Q: How does a small helical binder cover a greasy patch while satisfying the charged and polar side chains around it? That is the problem posed by this site on a DinB family protein from Deinococcus.

Target sequence: MIQPEKPSGTLNLVWRTNAEVNDRLLAHLTPEMLPAVTPGGGFLVAQHLAHMAEVTKCWTSLLDQDAVRDVPDLYETQAQEFVAETDLSRTWEVLGRTRNATWQALQEARGVGNLPHAPTAQFLTHLLVHDAHHRGQILLALKVSGHPLPADEALWAPWRDAR

Starting minibinder: MSRRERLVEEIERRSKRLEALLKEAEKSKNSEQVEYLIEIFKEIFRALFKKSKGKHHKGKHKINIEDLSEDDLELILRFLKMFIIQAKNQW

Computed backbone of the complex, before any changes:
Amino acid sequence: MIQPEKPSGTLNLVWRTNAEVNDRLLAHLTPEMLPAVTPGGGFLVAQHLAHMAEVTKCWTSLLDQDAVRDVPDLYETQAQEFVAETDLSRTWEVLGRTRNATWQALQEARGVGNLPHAPTAQFLTHLLVHDAHHRGQILLALKVSGHPLPADEALWAPWRDAR
Amino acid sequence: MSRRERLVEEIERRSKRLEALLKEAEKSKNSEQVEYLIEIFKEIFRALFKKSKGKHHKGKHKINIEDLSEDDLELILRFLKMFIIQAKNQW
Repeated sequence: MIQPEKPSGTLNLVWRTNAEVNDRLLAHLTPEMLPAVTPGGGFLVAQHLAHMAEVTKCWTSLLDQDAVRDVPDLYETQAQEFVAETDLSRTWEVLGRTRNATWQALQEARGVGNLPHAPTAQFLTHLLVHDAHHRGQILLALKVSGHPLPADEALWAPWRDAR
Repeated sequence: MSRRERLVEEIERRSKRLEALLKEAEKSKNSEQVEYLIEIFKEIFRALFKKSKGKHHKGKHKINIEDLSEDDLELILRFLKMFIIQAKNQW
């Protein structure tokens, strides 16, 4: 019987580094950038951010529903449509709370062996890749909309410098 | 209307919307993505229902929604909302 692996110090560093990259992107964003859209019928920047948080909350809720219960959603919960939060300060706060809830849930995790993306390293890797996918689409939305991009080094240096 | 009744109604509405979106994706030859979403739903439901006393067999057995707790209903609803978004945008 394979037991879920408790998160290691290396996995903590990886998770915190991903959070640092998200924080650097958020620090670059302005309210005027939030309605920029990824080409091809894609999301608005605001929708990408809300979706990153929601996917993380959904998978975390399978580990520990209480860990995310009090973390607000970044989109309308009663609507059939995807209407995202437009306040960057609230978005930043919720993304941070979601990130912390995931790590806490992993510290307490039990019984994840029957869920997709077990073991623990695979669980986190899926969420990191999902975040990176949407960060890339945010950057594309900014580029085609004529908004300034962050320096490429700003979003990649945290991975190189991680300790 | 009770909280449970609201959750069940939202689950039913969103399930119908997801079904419609998956059928539209199938017409556009995104059948591999549709199949992937269905498999993820099955795995999530299987994990959720090991808490309930319901039995699951391949094929035709349905989960009895009346056997689910409000916490289970909230979880199902959250994933339905996420998958509707994914089905519209092909992940």

A: All structures and binding effects here are predictions, not measurements. The binder's third helix lays L75, F79 and M82 across a patch formed by target V55, C58, W59 and L62. Around it, binder D71 and E74 pair with target R69, and binder R78 with target E54 and D73. Helix 2 adds hydrophobic packing, while helix 1 reaches a target loop.

Q: With that design as the reference, what does E10Q+I85Y+Q86Y+N89I do to the binder?

A: It is expected to hurt. Near the end of helix 3, Y85 trades target F43 for H51 and keeps F82, while positions 86 and 89 retain their partners. Position 10 has no lasting contact either way. Plenty of packing remains, so the contacts don't explain the decline.

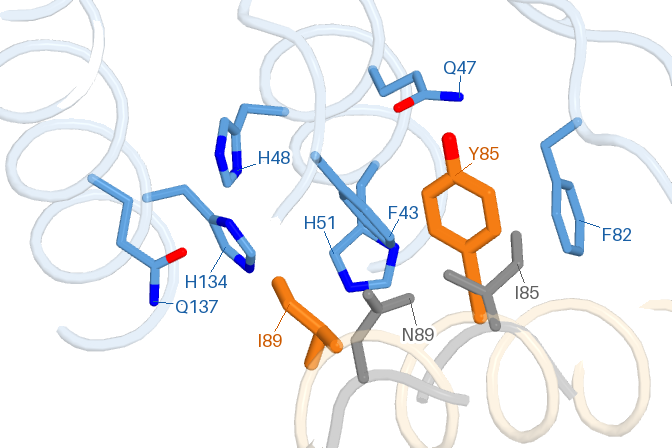
I85Y and N89I near target F43, H51 and F82, with old side chains gray, new ones orange and target residues blue. Here and below, any dashes link polar atoms that lie close in one sampled model; some don't hold up in repeat predictions, and the text doesn't count them.

Q: What about F79T+K81E, both in helix 3?

A: This mutant is expected to hurt badly, and it cannot be placed reliably on the target. In the reference, F79 rests against target C58, W59 and L62, whereas K81 only grazes a loop. A small, polar threonine probably covers that patch poorly, though the charge reversal may contribute.

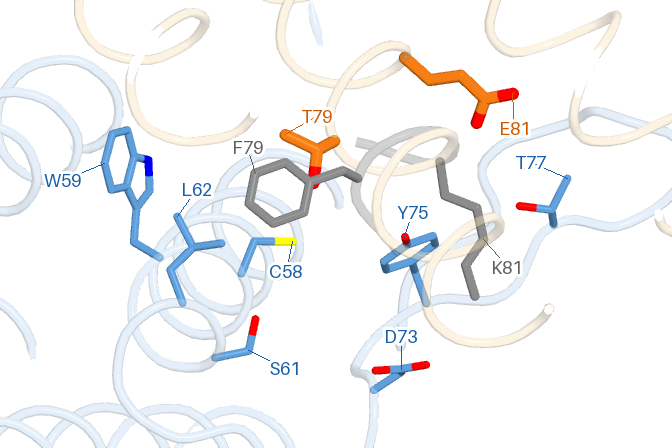
F79T and K81E with target C58, W59, L62 and Y75.

Q: How does R14H+L75M fare?

A: The pair is expected to hurt. In helix 1, the shorter histidine loses arginine's hydrogen bond to the backbone of target T77. M75 keeps target L62 but exchanges S61 for Q65, and binder R78 loses its salt bridges. Either mutation could be responsible.

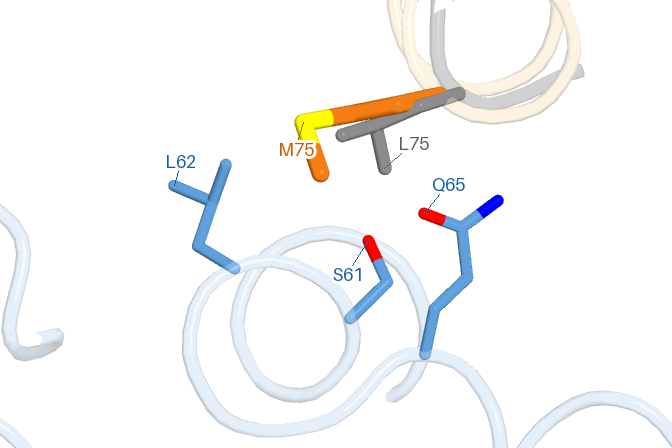
L75M beside target S61, L62 and Q65.

Q: And R78T+F79I+K81W, in the middle of helix 3?

A: Together they are expected to hurt severely, leaving no dependable model of the complex. Threonine cannot form R78's salt bridges, isoleucine lacks F79's broad ring, and tryptophan adds bulk beside the target loop. Their effects can't be separated.

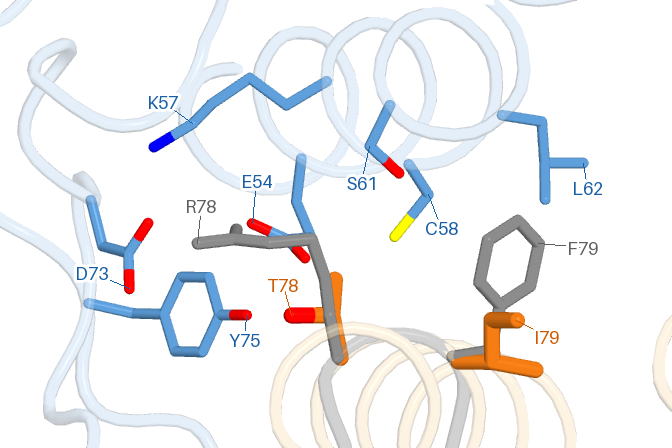
R78T and F79I, laid onto the earlier design's pose, near target E54, C58, L62 and D73.

Q: What happens with R14L+I65V+L77I+R78M?

A: It is expected to hurt. M78 still lies against target K57 and C58 but has no charge to offer E54 and D73, and L14 gives up the bond to target T77. Binder positions 65 and 77 make no steady contact, so the lost polar interactions are the likelier cause.

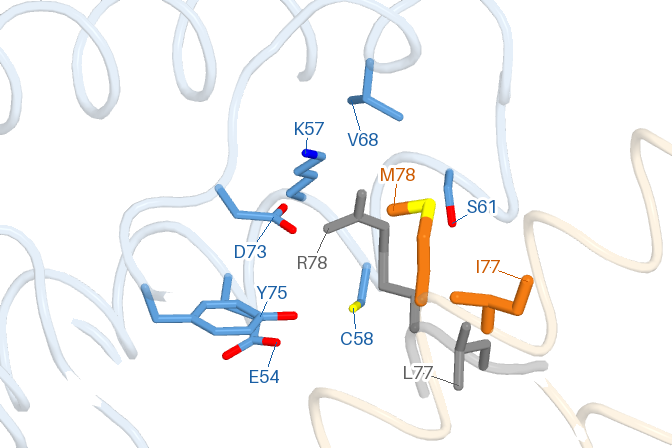
R78M and L77I with target E54, K57, C58 and D73.

Q: What is the prediction for R14Q+E74F?

A: This one is expected to hurt greatly, and its placement becomes uncertain. Phenylalanine removes a helix 3 acid that pairs with target R69, while glutamine may not reach the backbone of target T77 as arginine does.

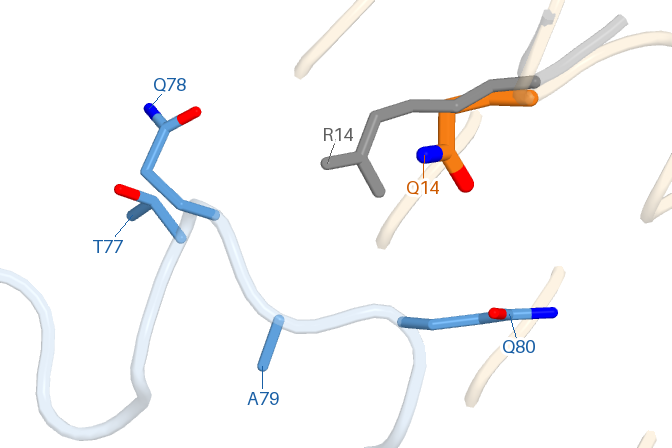
R14Q beside target T77, Q78, A79 and Q80.

Q: And R17P+L48I, in helices 1 and 2?

A: Predicted binding stays about the same, so the reference stands. P17 loses the salt bridge to target E81 and only brushes Q80, while position 48 has no steady partner before or after. That bridge seems dispensable here, and even proline, usually awkward in a helix, is tolerated.

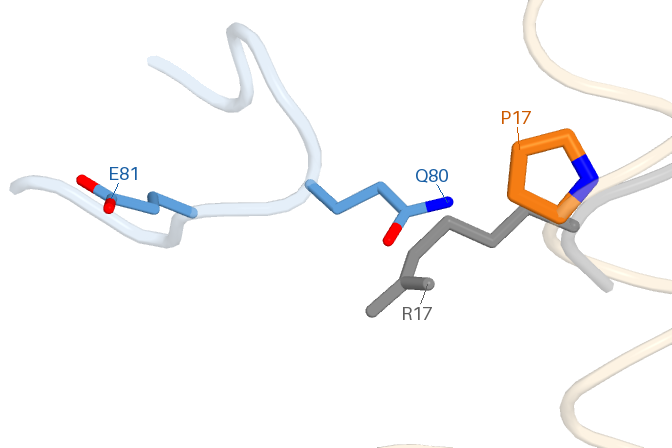
R17P next to target Q80 and E81.

Q: What about L48I+R78L?

A: It is expected to hurt a great deal, with no trustworthy bound arrangement. Since L48I is tolerated in the previous mutant, suspicion falls on R78L. Leucine has neither the reach nor the charge to engage target E54 and D73.

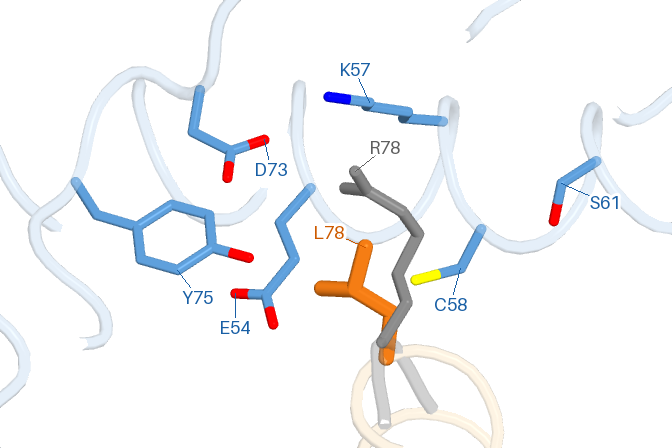
R78L among target E54, K57, C58 and D73.

Q: How does K51R+I85H fare?

A: The pair is expected to help and becomes the reference. Where I85 touches target F43 and F82, H85 hydrogen-bonds to target E54 and nestles against Y75 and F82. A polar ring plausibly suits this mix of acid and aromatics. Binder K81 and N89 gain bonds to the target backbone, although R78 loses its bridge to target E54. R51, in helix 2, has no steady contact, but a contribution can't be excluded.

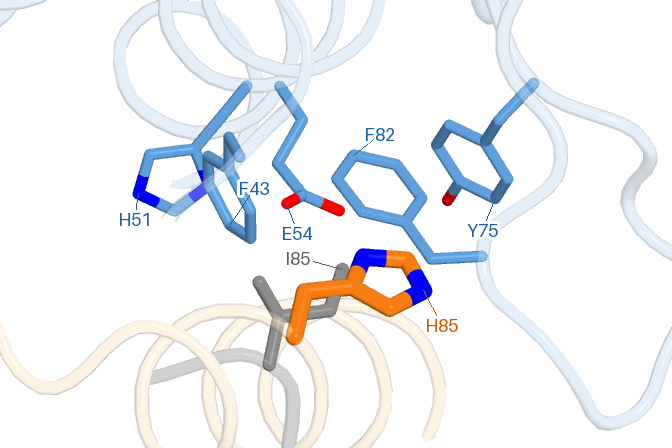
I85H with target F43, E54, Y75 and F82.

Q: On that background, what does A47I+K50E+N89E do?

A: It is expected to help, and all three mutations carry forward. In helix 2, I47 reaches target L62 and L115, which alanine does not, and binder R51 now bonds to the backbone of target L62. E89 stays against target F43 but loses its hydrogen bond there, and position 50 remains unengaged. Broader contact from helix 2 may explain the gain.

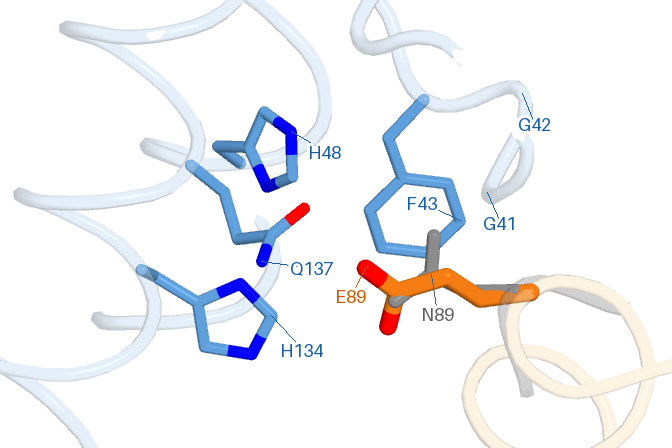
N89E near target G41, G42 and F43.

Q: What about two tyrosines, E74Y+K81Y?

A: They are expected to hurt. Y81 preserves lysine's packing against target Y75 and its bond to the T77 backbone. Y74, however, only skims the surface and forfeits the salt bridge to target R69, which looks like the costlier change.

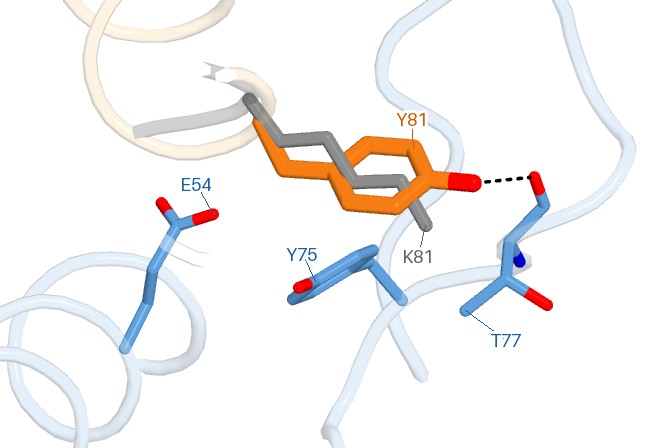
K81Y beside target E54, Y75 and T77.

Q: And E74D+R78W?

A: That mutant is expected to hurt sharply, and no reliable complex emerges. Aspartate keeps the charge but has less reach toward target R69. Tryptophan puts a rigid, neutral ring where flexible R78 runs along target K57 and C58 and pairs with D73. Both could matter.

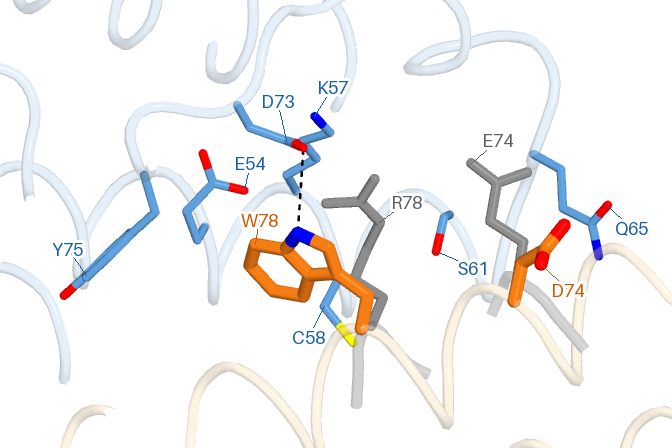
R78W and E74D with target K57, C58, Q65 and D73.

Q: What comes of R13A+R46K+D71Q+E89Y?

A: It is expected to make little difference and isn't kept. Y89 spreads beyond target F43 to G42, Q47 and F82. Meanwhile, Q71 loses the salt bridge to target R69, and A13 and K46 lose hydrogen bonds to target Q80 and N114, respectively. The gains and losses may cancel.

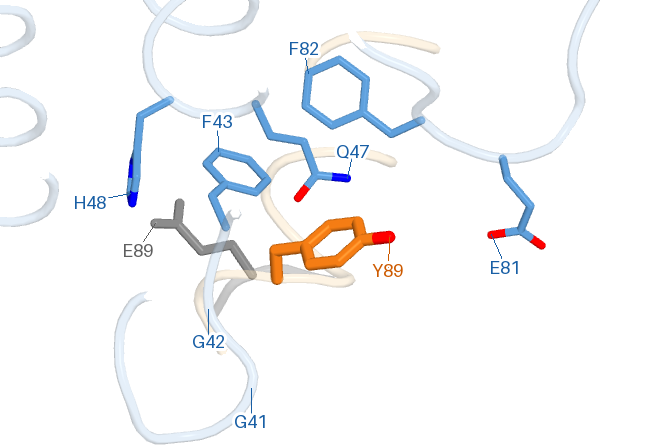
E89Y among target G42, F43, Q47 and F82.

Q: How about K29G+L75I?

A: This is expected to help, giving a new reference. I75 keeps target S61 and Q65 but leaves L62. Nearby, binder E74 gains a hydrogen bond to target Q65, and binder R78 gains one to target S61 while losing D73. The branched side chain may resettle helix 3, but other hydrogen bonds disappear, and G29, in a loop without steady target contact, could also contribute.

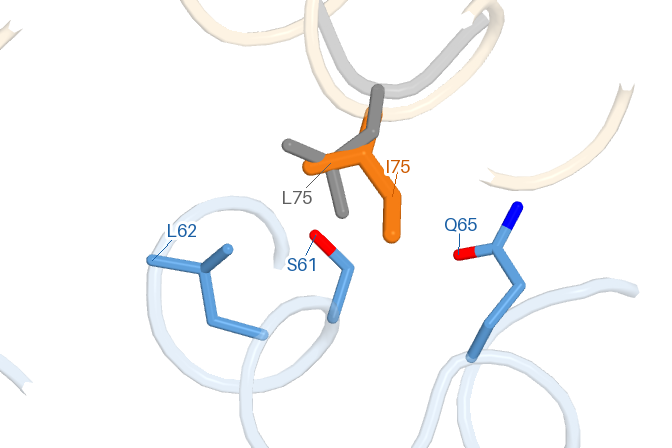
L75I beside target S61, L62 and Q65.

Q: And Q33P+I40E+K88L+W91R?

A: The set is expected to help and becomes the reference. In helix 2, E40 gives up target W59, but binder I44 takes it over, while binder I47 meets target P116 and binder L48 meets target L62. L88 loses a salt bridge to target E81, R91 just grazes target G40, and P33 has no steady partner. Repacking of helix 2 is a plausible cause, though no single mutation can be credited.

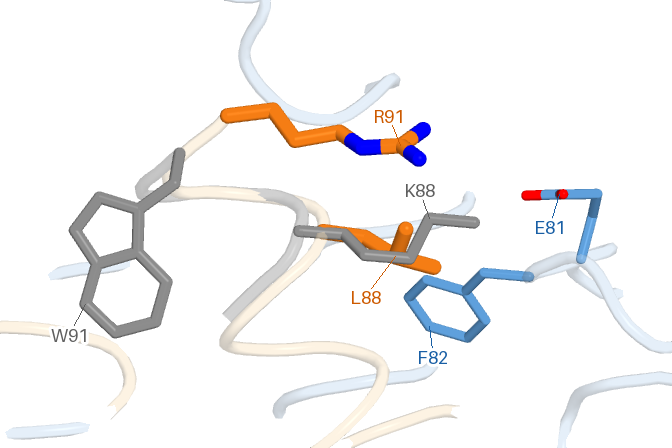
K88L and W91R with target E81 and F82.

Q: What does R46N+R78M do?

A: It is expected to hurt heavily. The binder adopts a different pose, with M78 against target A121 and Q122. In the reference, R78 lies along target K57 and C58 and hydrogen-bonds to S61 and Q65, bonds that methionine cannot replace. Position 46 has no steady contact in either design, which suggests that R78 helps hold the binder in place.

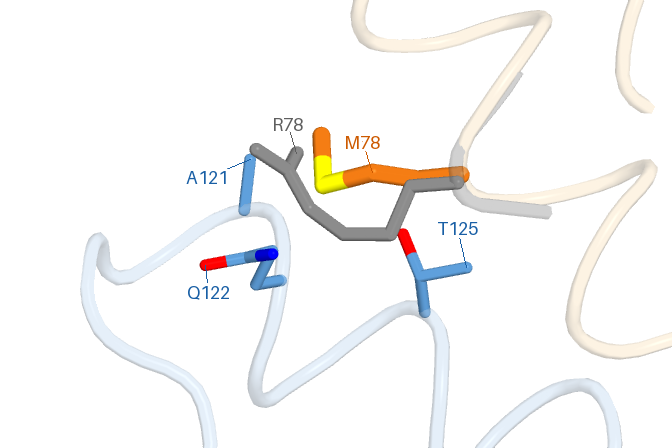
R78M near target A121, Q122 and T125, with the old binder laid onto the new pose.

Q: Which design is best overall?

A: The one combining K51R+I85H, A47I+K50E+N89E, K29G+L75I and Q33P+I40E+K88L+W91R. It is predicted to bind far better than the start, with a confidently modelled interface.

Its sequence: MSRRERLVEEIERRSKRLEALLKEAEKSGNSEPVEYLIEEFKEIFRILFERSKGKHHKGKHKINIEDLSEDDLEIILRFLKMFIHQALEQR

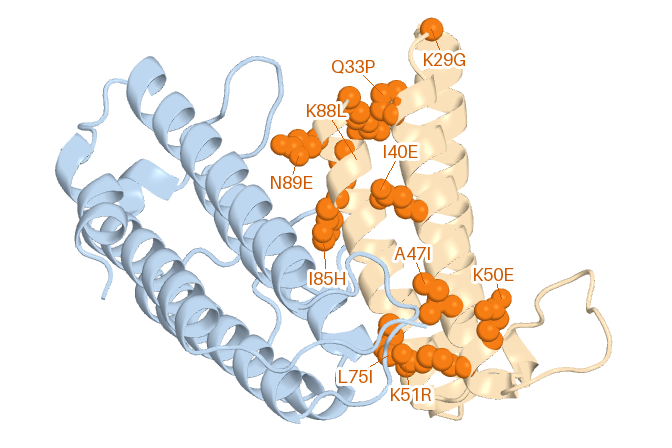
The final complex, with the target pale blue, the binder pale orange and side chains that differ from the start as orange spheres.

Q: So what does this target want from a binder?

A: The predictions favor a hydrophobic center, with binder F79 against target C58, W59 and L62, and binder M82 against target V55 and C58. Aliphatic I44, I47 and L48 on helix 2 widen that coverage, and I75 sits against target S61 and Q65.

Around the center, they favor well-matched polar groups: a long acid at binder position 74 for target R69, histidine at 85 for target E54 and the neighboring aromatics, and long hydrogen-bond donors at 14, 51 and 81 for the target backbone. Arginine at 78 supplies both packing and polar bonds, and every mutant replacing it is expected to hurt.

They also argue against replacing binder R14, E74 or F79, although those mutations always come with others. The salt bridges to target E81 appear more expendable.